# Side-chain replacements in a nanobody against a Paenibacillus ParA family protein

The target, a ParA family protein from Paenibacillus: MFFQALKEKDAHKYVHNVSEGLDLLTAEDHLARFPSWLYESYRGNRSLVLKATLENVQDEYDYIIIDTPPALGDQTINALAASDAVVAMFEASKFCYSAIGRFLETCIHVQELVNKDMKIAGILRSLIDARRTDNKALIELIEEEYGELCFETIMTRTAAIGRLSINGFQNNPELNQGLKLYREFVKELIERV

The starting nanobody: QVQLQESGGGLVQPGGSLTLSCAASGYTYGLLIMGWFRQAPGKENEGVAAIRYRSGSTTYADSVKGRFTISRDNAKDTVYLRMNSLKPEDTAIYYCASLVFDPSEGRISTYWGQGTQVTVSS

Predicted complex (target, then binder):
């Protein structure tokens, strides 16, 4: 489990295969204890625990994707410290305009003091419902504020993507069309990093 | 890379006014925030005012609120600090600073000007 992997600094024992080409290290309720464990029990660099945990497995993978919690705590700092690049997510339907700014401040701090080689790839804007005018206005406001920091690709949700939990990543024409925006985003991301 | 050039400093009597300017050159498409810091003799560097370059949102230190105004001219990539009702305590070297995103490096960096002296005395 993820928290136990962090305590042992060994991810290899806790990853499990989900499908061909995809392994998963799942977070669990015990991960909420990570900040208090760092404060009470850990004597090393608090920001580098995840990086150390991944060292034994990272050469076995082409890509490692780390999903962070919404809070800007030790879990987020550890994720940034272990990463080569960061994508700041902005979901228009869950607007907190100031939250993106605080996340970027945290990214700058980590880039300067903890992980100097980390790249800030940009802000990926997401529309849950592209028909809502208030969501489009927020997408435009973020672009006015952040300019070139914003990815040109803007994500929208499709029904085919929603069926991934049922069907998995099976190669079929409907799923391939639904994934077009994700492939465009990945292409843009690779150009930036 | 961004370069910042301050101007407008000088000697002024208490109660007087000055306007500082800071012109940005180089890679200005990545400008996010510009602002002013000051350092009085024997004191730490203090944030004075900042403006979000694209939106125009401003913030001010409590010590200058109501007396100082930061503004921008994006066509010239220039930021201004209008300082009114100046006091001897405002005497300092004023530094322009900018926060800039460089997409080729994936880096947000702070750039500083060389400073301009403001002296408020009789």
């Amino acid at each position: 489990m993820f928290f136990q992997a962090l305590k042992e600094k060994d991810a290899h024992k806790y990853v499990h295969n989900v499908s061909e080409g995809l392994d998963l290290l799942t977070a669990e309720d015990h991960l909420a204890r990570f900040p208090s464990w760092l404060y009470e029990s850990y004597r090393g660099n608090r920001s580098l625990v995840l990086k150390a945990t991944l060292e034994n497995v990272q050469d076995e993978y082409d890509y490692i994707i780390i999903d962070t919690p919404p809070a800007l705590g030790d879990q987020t700092i550890n994720a940034l410290a272990a990463s080569d690049a960061v994508v700041a997510m902005f979901e228009a339907s869950k607007f907190c305009y100031s939250a993106i700014g605080r996340f970027l401040e945290t990214c700058i701090h980590v880039q300067e003091l903890v992980n100097k080689d980390m790249k800030i790839a940009g802000i990926l804007r997401s529309l849950i419902d592209a028909r809502r005018t208030d969501n489009k206005a927020l997408i435009e406001l973020i672009e006015e504020e952040y300019g070139e920091l914003c990815f040109e690709t803007i994500m929208t949700r499709t029904a085919a993507i929603g069926r991934l939990s049922i069907n998995g990543f099976q190669n079929n024409p409907e799923l391939n069309q639904g994934l077009k925006l994700y492939r465009e985003f990945v292409k843009e991301l690779i150009e930036r990093v | 890379q961004v370069q910042l050039q301050e101007s407008g400093g000088g000697l002024v009597q208490p109660g007087g006014s000055l306007t500082l300017s800071c012109a940005a050159s180089g890679y200005t498409y990545g400008l996010l925030i510009m602002g002013w810091f000051r350092q009085a003799p024997g004191k730490e560097n203090e944030g004075v005012a900042a403006i979000r370059y694209r939106s125009g949102s401003t913030t001010y230190a409590d010590s200058v609120k109501g007396r100082f105004t930061i503004s921008r001219d994006n066509a010239k990539d220039t930021v201004y600090l209008r300082m009114n009702s100046l006091k001897p305590e405002d005497t300092a070297i004023y530094y322009c600073a900018s926060l800039v995103f460089d997409p080729s490096e994936g880096r947000i960096s702070t750039y500083w000007g060389q400073g301009t002296q403001v002296t408020v005395s009789s």

The site is largely helical. It combines the target's acidic E144, E145 and E148 with nonpolar surface from I108, I120, Y146 and L149, and offers hydrogen bonds at Q111 and along loop backbone. All three binding loops of the nanobody, CDR1 to CDR3, reach it. Numbering is sequential along each chain and follows no antibody scheme.

All structures and outcomes here are computed rather than measured. Each step modifies the best design so far, called the reference.

## Step 1: R to Y at position 54, S to M at position 55

In CDR2, R54 lies against target E144, E145 and G147, and S55 hydrogen-bonds to E145. The variant ranks worse and has no reliable modelled pose. Removing a positive charge and a small hydrogen-bond donor probably suits this acidic patch poorly.

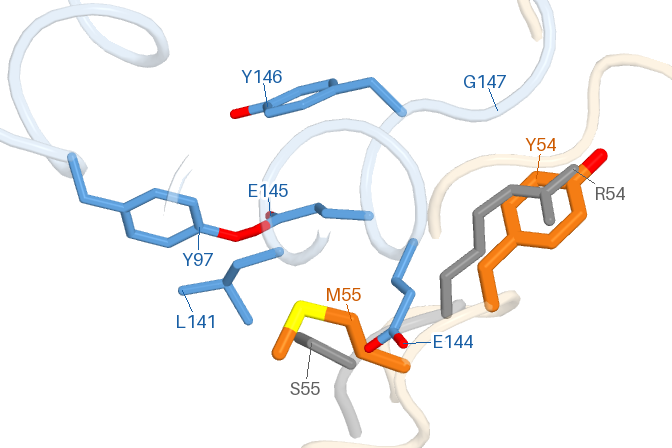
Replacements at positions 54 and 55 near target E144 and E145, with old side chains gray, new ones orange and target residues blue. In every panel, a dashed line is a polar contact in that particular model; the text counts only contacts that most of the models share.

## Step 2: L to Q at position 99, F to Y at position 101, G to D at position 106

In CDR3, L99 grazes target I108, F101 rests on E148 and L149, and the G106 backbone hydrogen-bonds to Q111 and the I120 backbone. The combination is far inferior by the score and cannot be placed confidently. Aspartate may obstruct the close backbone approach that glycine allows, though no replacement is isolated.

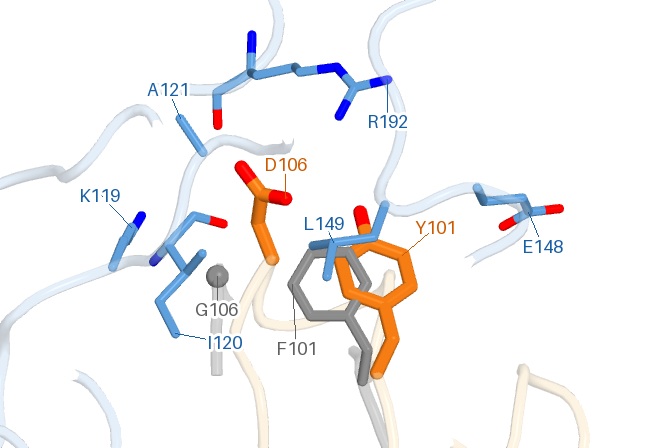
Replacements at positions 101 and 106 near target I120, E148 and L149.

## Step 3: R to K at position 52, I to F at position 108

Binder R52 forms a salt bridge with target E145. Binder I108 contacts target I108 and I120, and its backbone bonds to Q111. The pair is predicted to be damaging, and the pose is uncertain. Lysine's shorter reach or phenylalanine's bulk could be responsible.

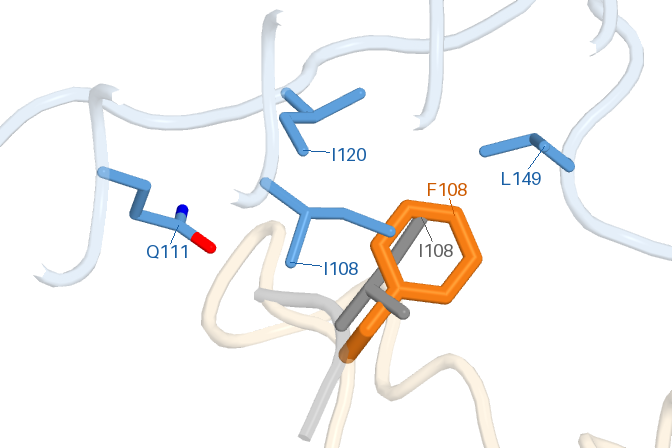
I to F at position 108, near target I108, Q111 and I120.

## Step 4: R to K at position 52, E to W at position 105

Binder R52 pairs with target E145, while binder E105 only brushes target K119. This variant ranks far worse, with no dependable pose. Exchanging an acid near a lysine for a bulky ring may add to any cost at position 52.

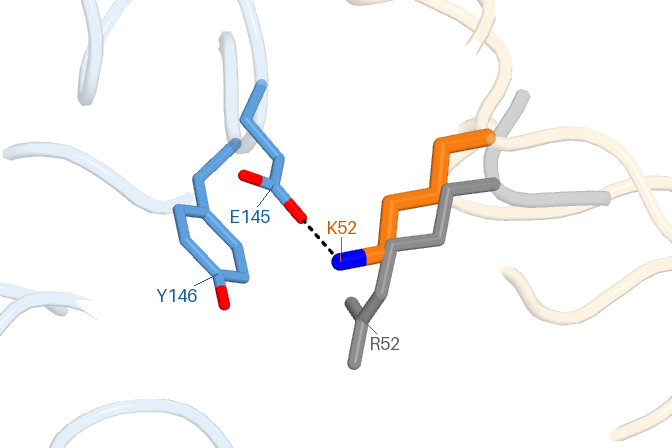
R to K at position 52, near target E145 and Y146.

## Step 5: F to E at position 101, S to P at position 104

Binder F101 covers target E148 and L149, and S104 has no steady contact. The predicted damage is large, and the binding geometry is unresolved. Glutamate would plausibly be repelled by target E148, and proline may distort CDR3.

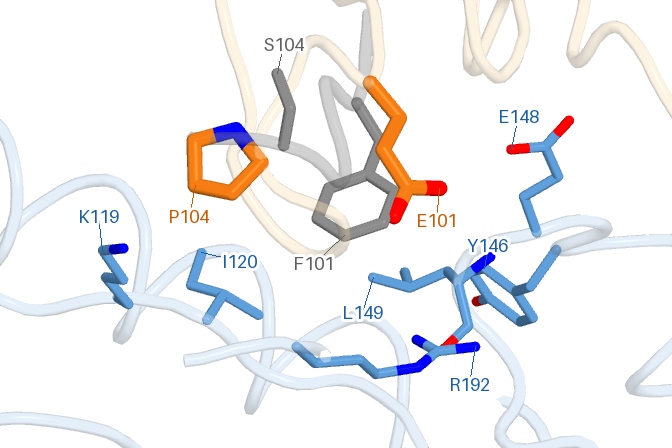
Replacements at positions 101 and 104, overlaid on the reference pose near target E148 and L149.

## Step 6: R to K at position 54, S to N at position 55

Binder R54 and S55 both meet the acidic patch around target E145. The result is inferior by the score and yields no trustworthy pose. Since charge and polarity are conserved, side-chain shape seems to matter in at least one position.

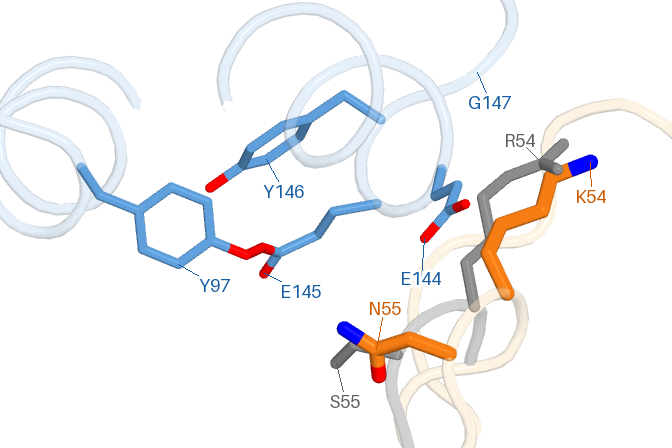
Replacements at positions 54 and 55 near target E144, E145 and G147.

## Step 7: Y to V at position 27, R to K at position 52, I to T at position 108

Binder Y27 hydrogen-bonds to target E148, R52 pairs with E145, and binder I108 sits against target I108 and I120. The design ranks far worse. Its contacts cannot be assigned, but disturbing all three loops at once is a likely cause.

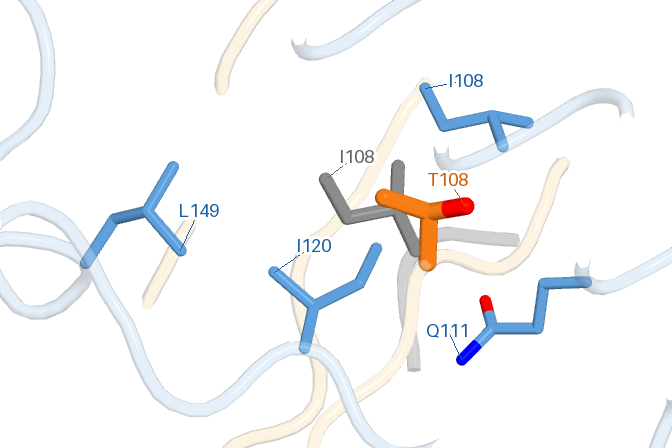
I to T at position 108, overlaid on the reference pose near target I108 and I120.

## Step 8: R to T at position 52, F to Y at position 101, G to W at position 106

Binder R52 and F101 engage target E145, E148 and L149, while G106 lies backbone to backbone with I120. These replacements are predicted to be severely damaging, and no clear pose emerges. As in step 2, position 106 may lack room for a side chain.

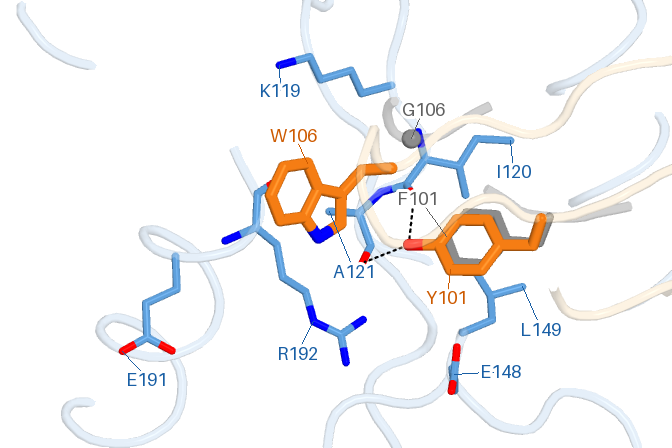
Replacements at positions 101 and 106 near target K119, I120 and E148.

## Step 9: R to F at position 52, F to Y at position 101

Binder R52 supplies the salt bridge to target E145, and F101 lies on E148 and L149. The variant ranks better and becomes the reference.

F52 packs against target E145 and Y146. Y101 keeps the ring contacts and adds a hydrogen bond to the target's I120 backbone. Binder S55 now touches E144 and S57 bonds to E145, while Y27 loses its bond to E148 and R54 leaves E145. Aromatic packing and the added hydroxyl may together outweigh the salt bridge. The losses in steps 2 and 8, which also include Y101, probably stem from the accompanying replacements.

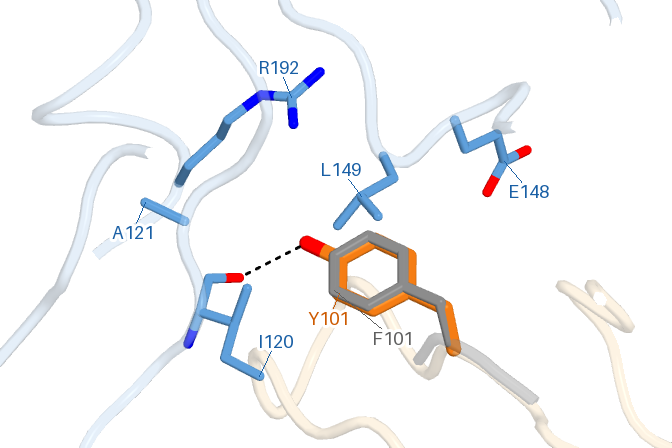
F to Y at position 101, near target I120, E148 and L149.

## Step 10: L to F at position 32, L to Y at position 99, P to R at position 103

Binder L32 contacts target Y146, while L99 and P103 skim target I108 and E148, respectively. The set is predicted to be advantageous, and all three are carried forward.

F32 spans target Y146 and L149, Y99 has no steady partner, and R103 lies against target R192 despite their like charges. Binder S55 gains a hydrogen bond to E145, and Y101 one to the A121 backbone. Broader nonpolar coverage is a plausible reason, although the contributions cannot be separated.

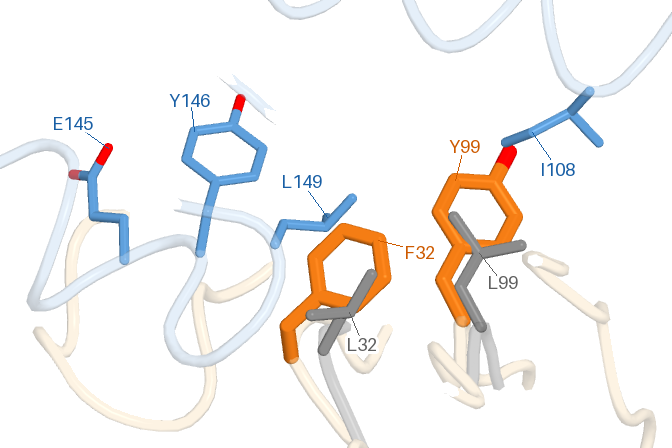
Replacements at positions 32 and 99 near target I108, Y146 and L149.

## Step 11: Y to G at position 29, R to V at position 107

In the reference, binder Y29 touches and hydrogen-bonds to target E148, and R107 lies along Q111 and bonds to the K116 backbone. The variant is inferior by the score. G29 makes no steady contact and V107 retains only the Q111 packing, so the lost hydrogen bonds probably matter.

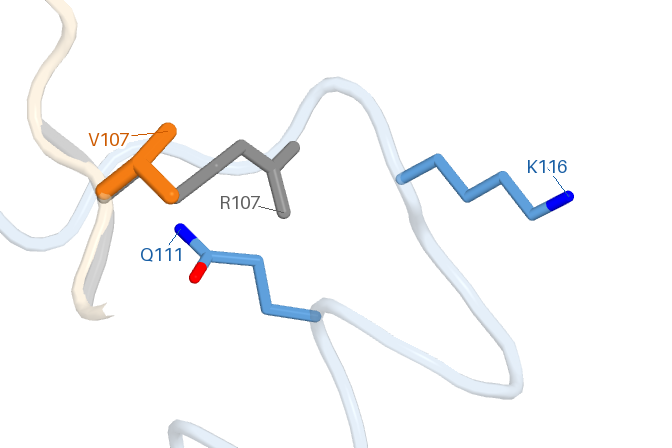
R to V at position 107, near target Q111 and K116.

## Step 12: Y to Q at position 101, S to T at position 104

Binder Y101 bonds to the backbone of target I120 and A121 and covers E148 and L149, while S104 scarcely reaches K119. The pair ranks far worse, leaving no credible pose. Glutamine can donate hydrogen bonds but probably cannot replace the ring, a reading consistent with step 5.

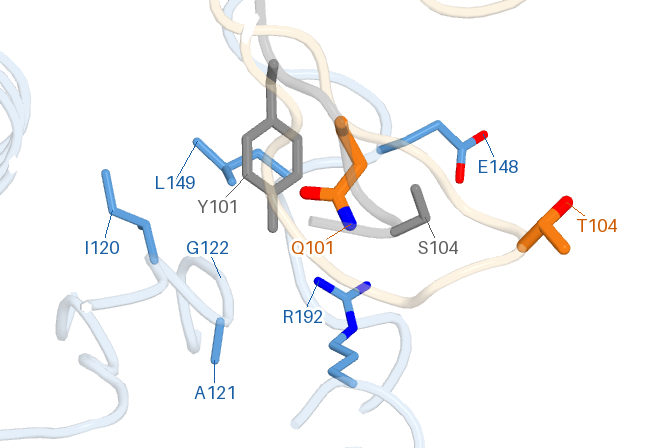
Replacements at positions 101 and 104 near target I120, A121 and L149.

## Step 13: F to M at position 32, R to H at position 103, R to G at position 107

Binder F32 contacts target Y146 and L149, R103 meets R192, and R107 engages Q111 and K116. By the score this design is far inferior, and its placement is uncertain. It may give up too much packing across two loops.

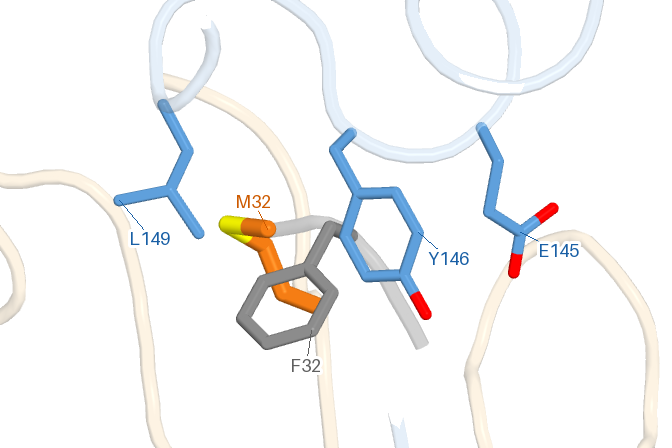
F to M at position 32, near target Y146 and L149.

## Step 14: Y to R at position 29, F to Q at position 32

In CDR1, Y29 bonds to target E148 and F32 bridges Y146 and L149. The change is predicted to be damaging. R29 forms a salt bridge with E148, and Q32 touches Y146 and bonds to its backbone but misses L149. Binder R54 also leaves E144. The new polar contacts apparently do not repay the lost packing.

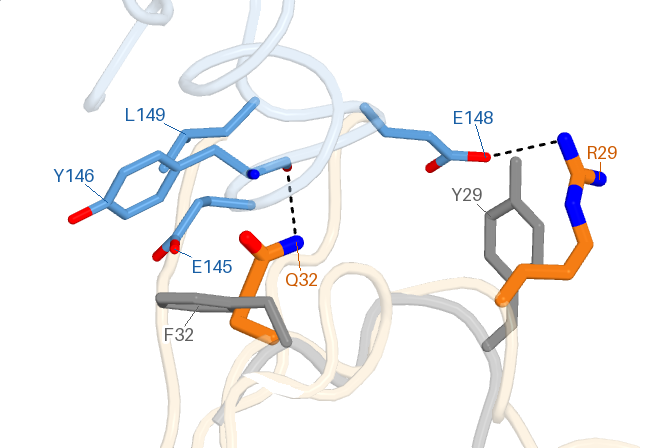
Replacements at positions 29 and 32 near target Y146, E148 and L149.

## Step 15: Y to S at position 29, F to K at position 52

Binder Y29 engages target E148, and F52 rests on E145 and Y146. The variant ranks worse. K52 makes a salt bridge with E145 but loses Y146, S29 hardly reaches E148, and binder S55 loses its bond to E145. Again, complementary charge seems a poor substitute for rings.

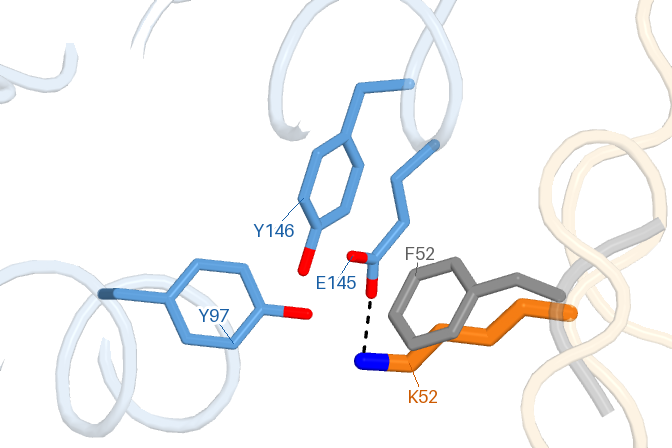
F to K at position 52, near target E145 and Y146.

## Step 16: I to Y at position 33, T to I at position 110

Binder I33 has no steady target contact, and T110 only grazes target E112. The design is superior by the score, and both replacements are kept.

I110 packs against target I108, and binder Y99 now touches and hydrogen-bonds to target E105. Fuller coverage of this helix may account for the gain. Y33 has no steady partner, so contacts do not explain any part it plays.

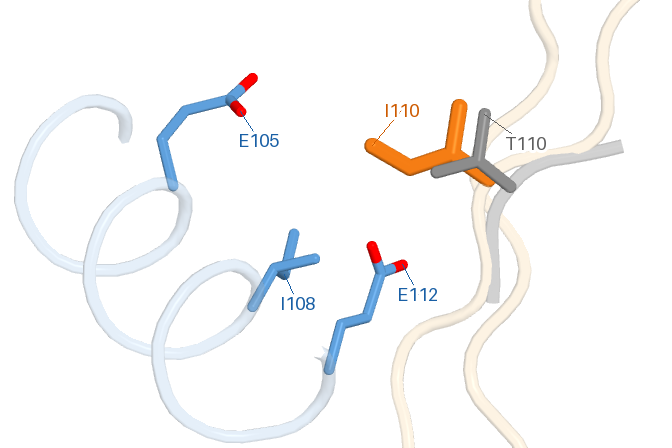
T to I at position 110, near target E105, I108 and E112.

## The resulting design

The best design overall: QVQLQESGGGLVQPGGSLTLSCAASGYTYGLFYMGWFRQAPGKENEGVAAIFYRSGSTTYADSVKGRFTISRDNAKDTVYLRMNSLKPEDTAIYYCASYVYDRSEGRISIYWGQGTQVTVSS

It combines the replacements of steps 9, 10 and 16 and ranks far better than the start. Its interface is predicted with moderate confidence.

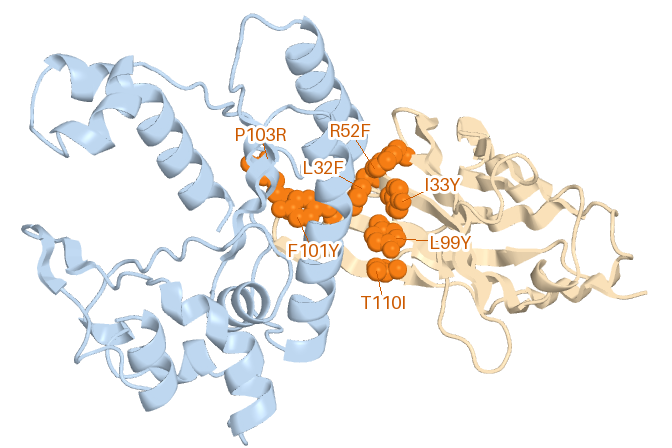
The final complex, with the target pale blue, the binder pale orange and side chains that differ from the start as orange spheres.

## What the target wants from a binder

The predictions favor aromatic side chains around target E145, Y146, E148 and L149: phenylalanine at binder positions 32 and 52, and tyrosine at 29 and 101, where a hydroxyl adds hydrogen bonds. They also favor keeping binder R54, S55 and S57 beside target E144 and E145.

In CDR3, the preferred pattern is glycine at 106 for close backbone pairing, arginine at 107 to reach the target's K116 backbone, and Y99, I108 and I110 gathered on target I108.

Because replacements always come in groups, these assignments remain inferences. The predictions argue against adding a side chain at binder position 106, removing the ring at 101, and trading aromatic packing for salt bridges simply because the site is acidic.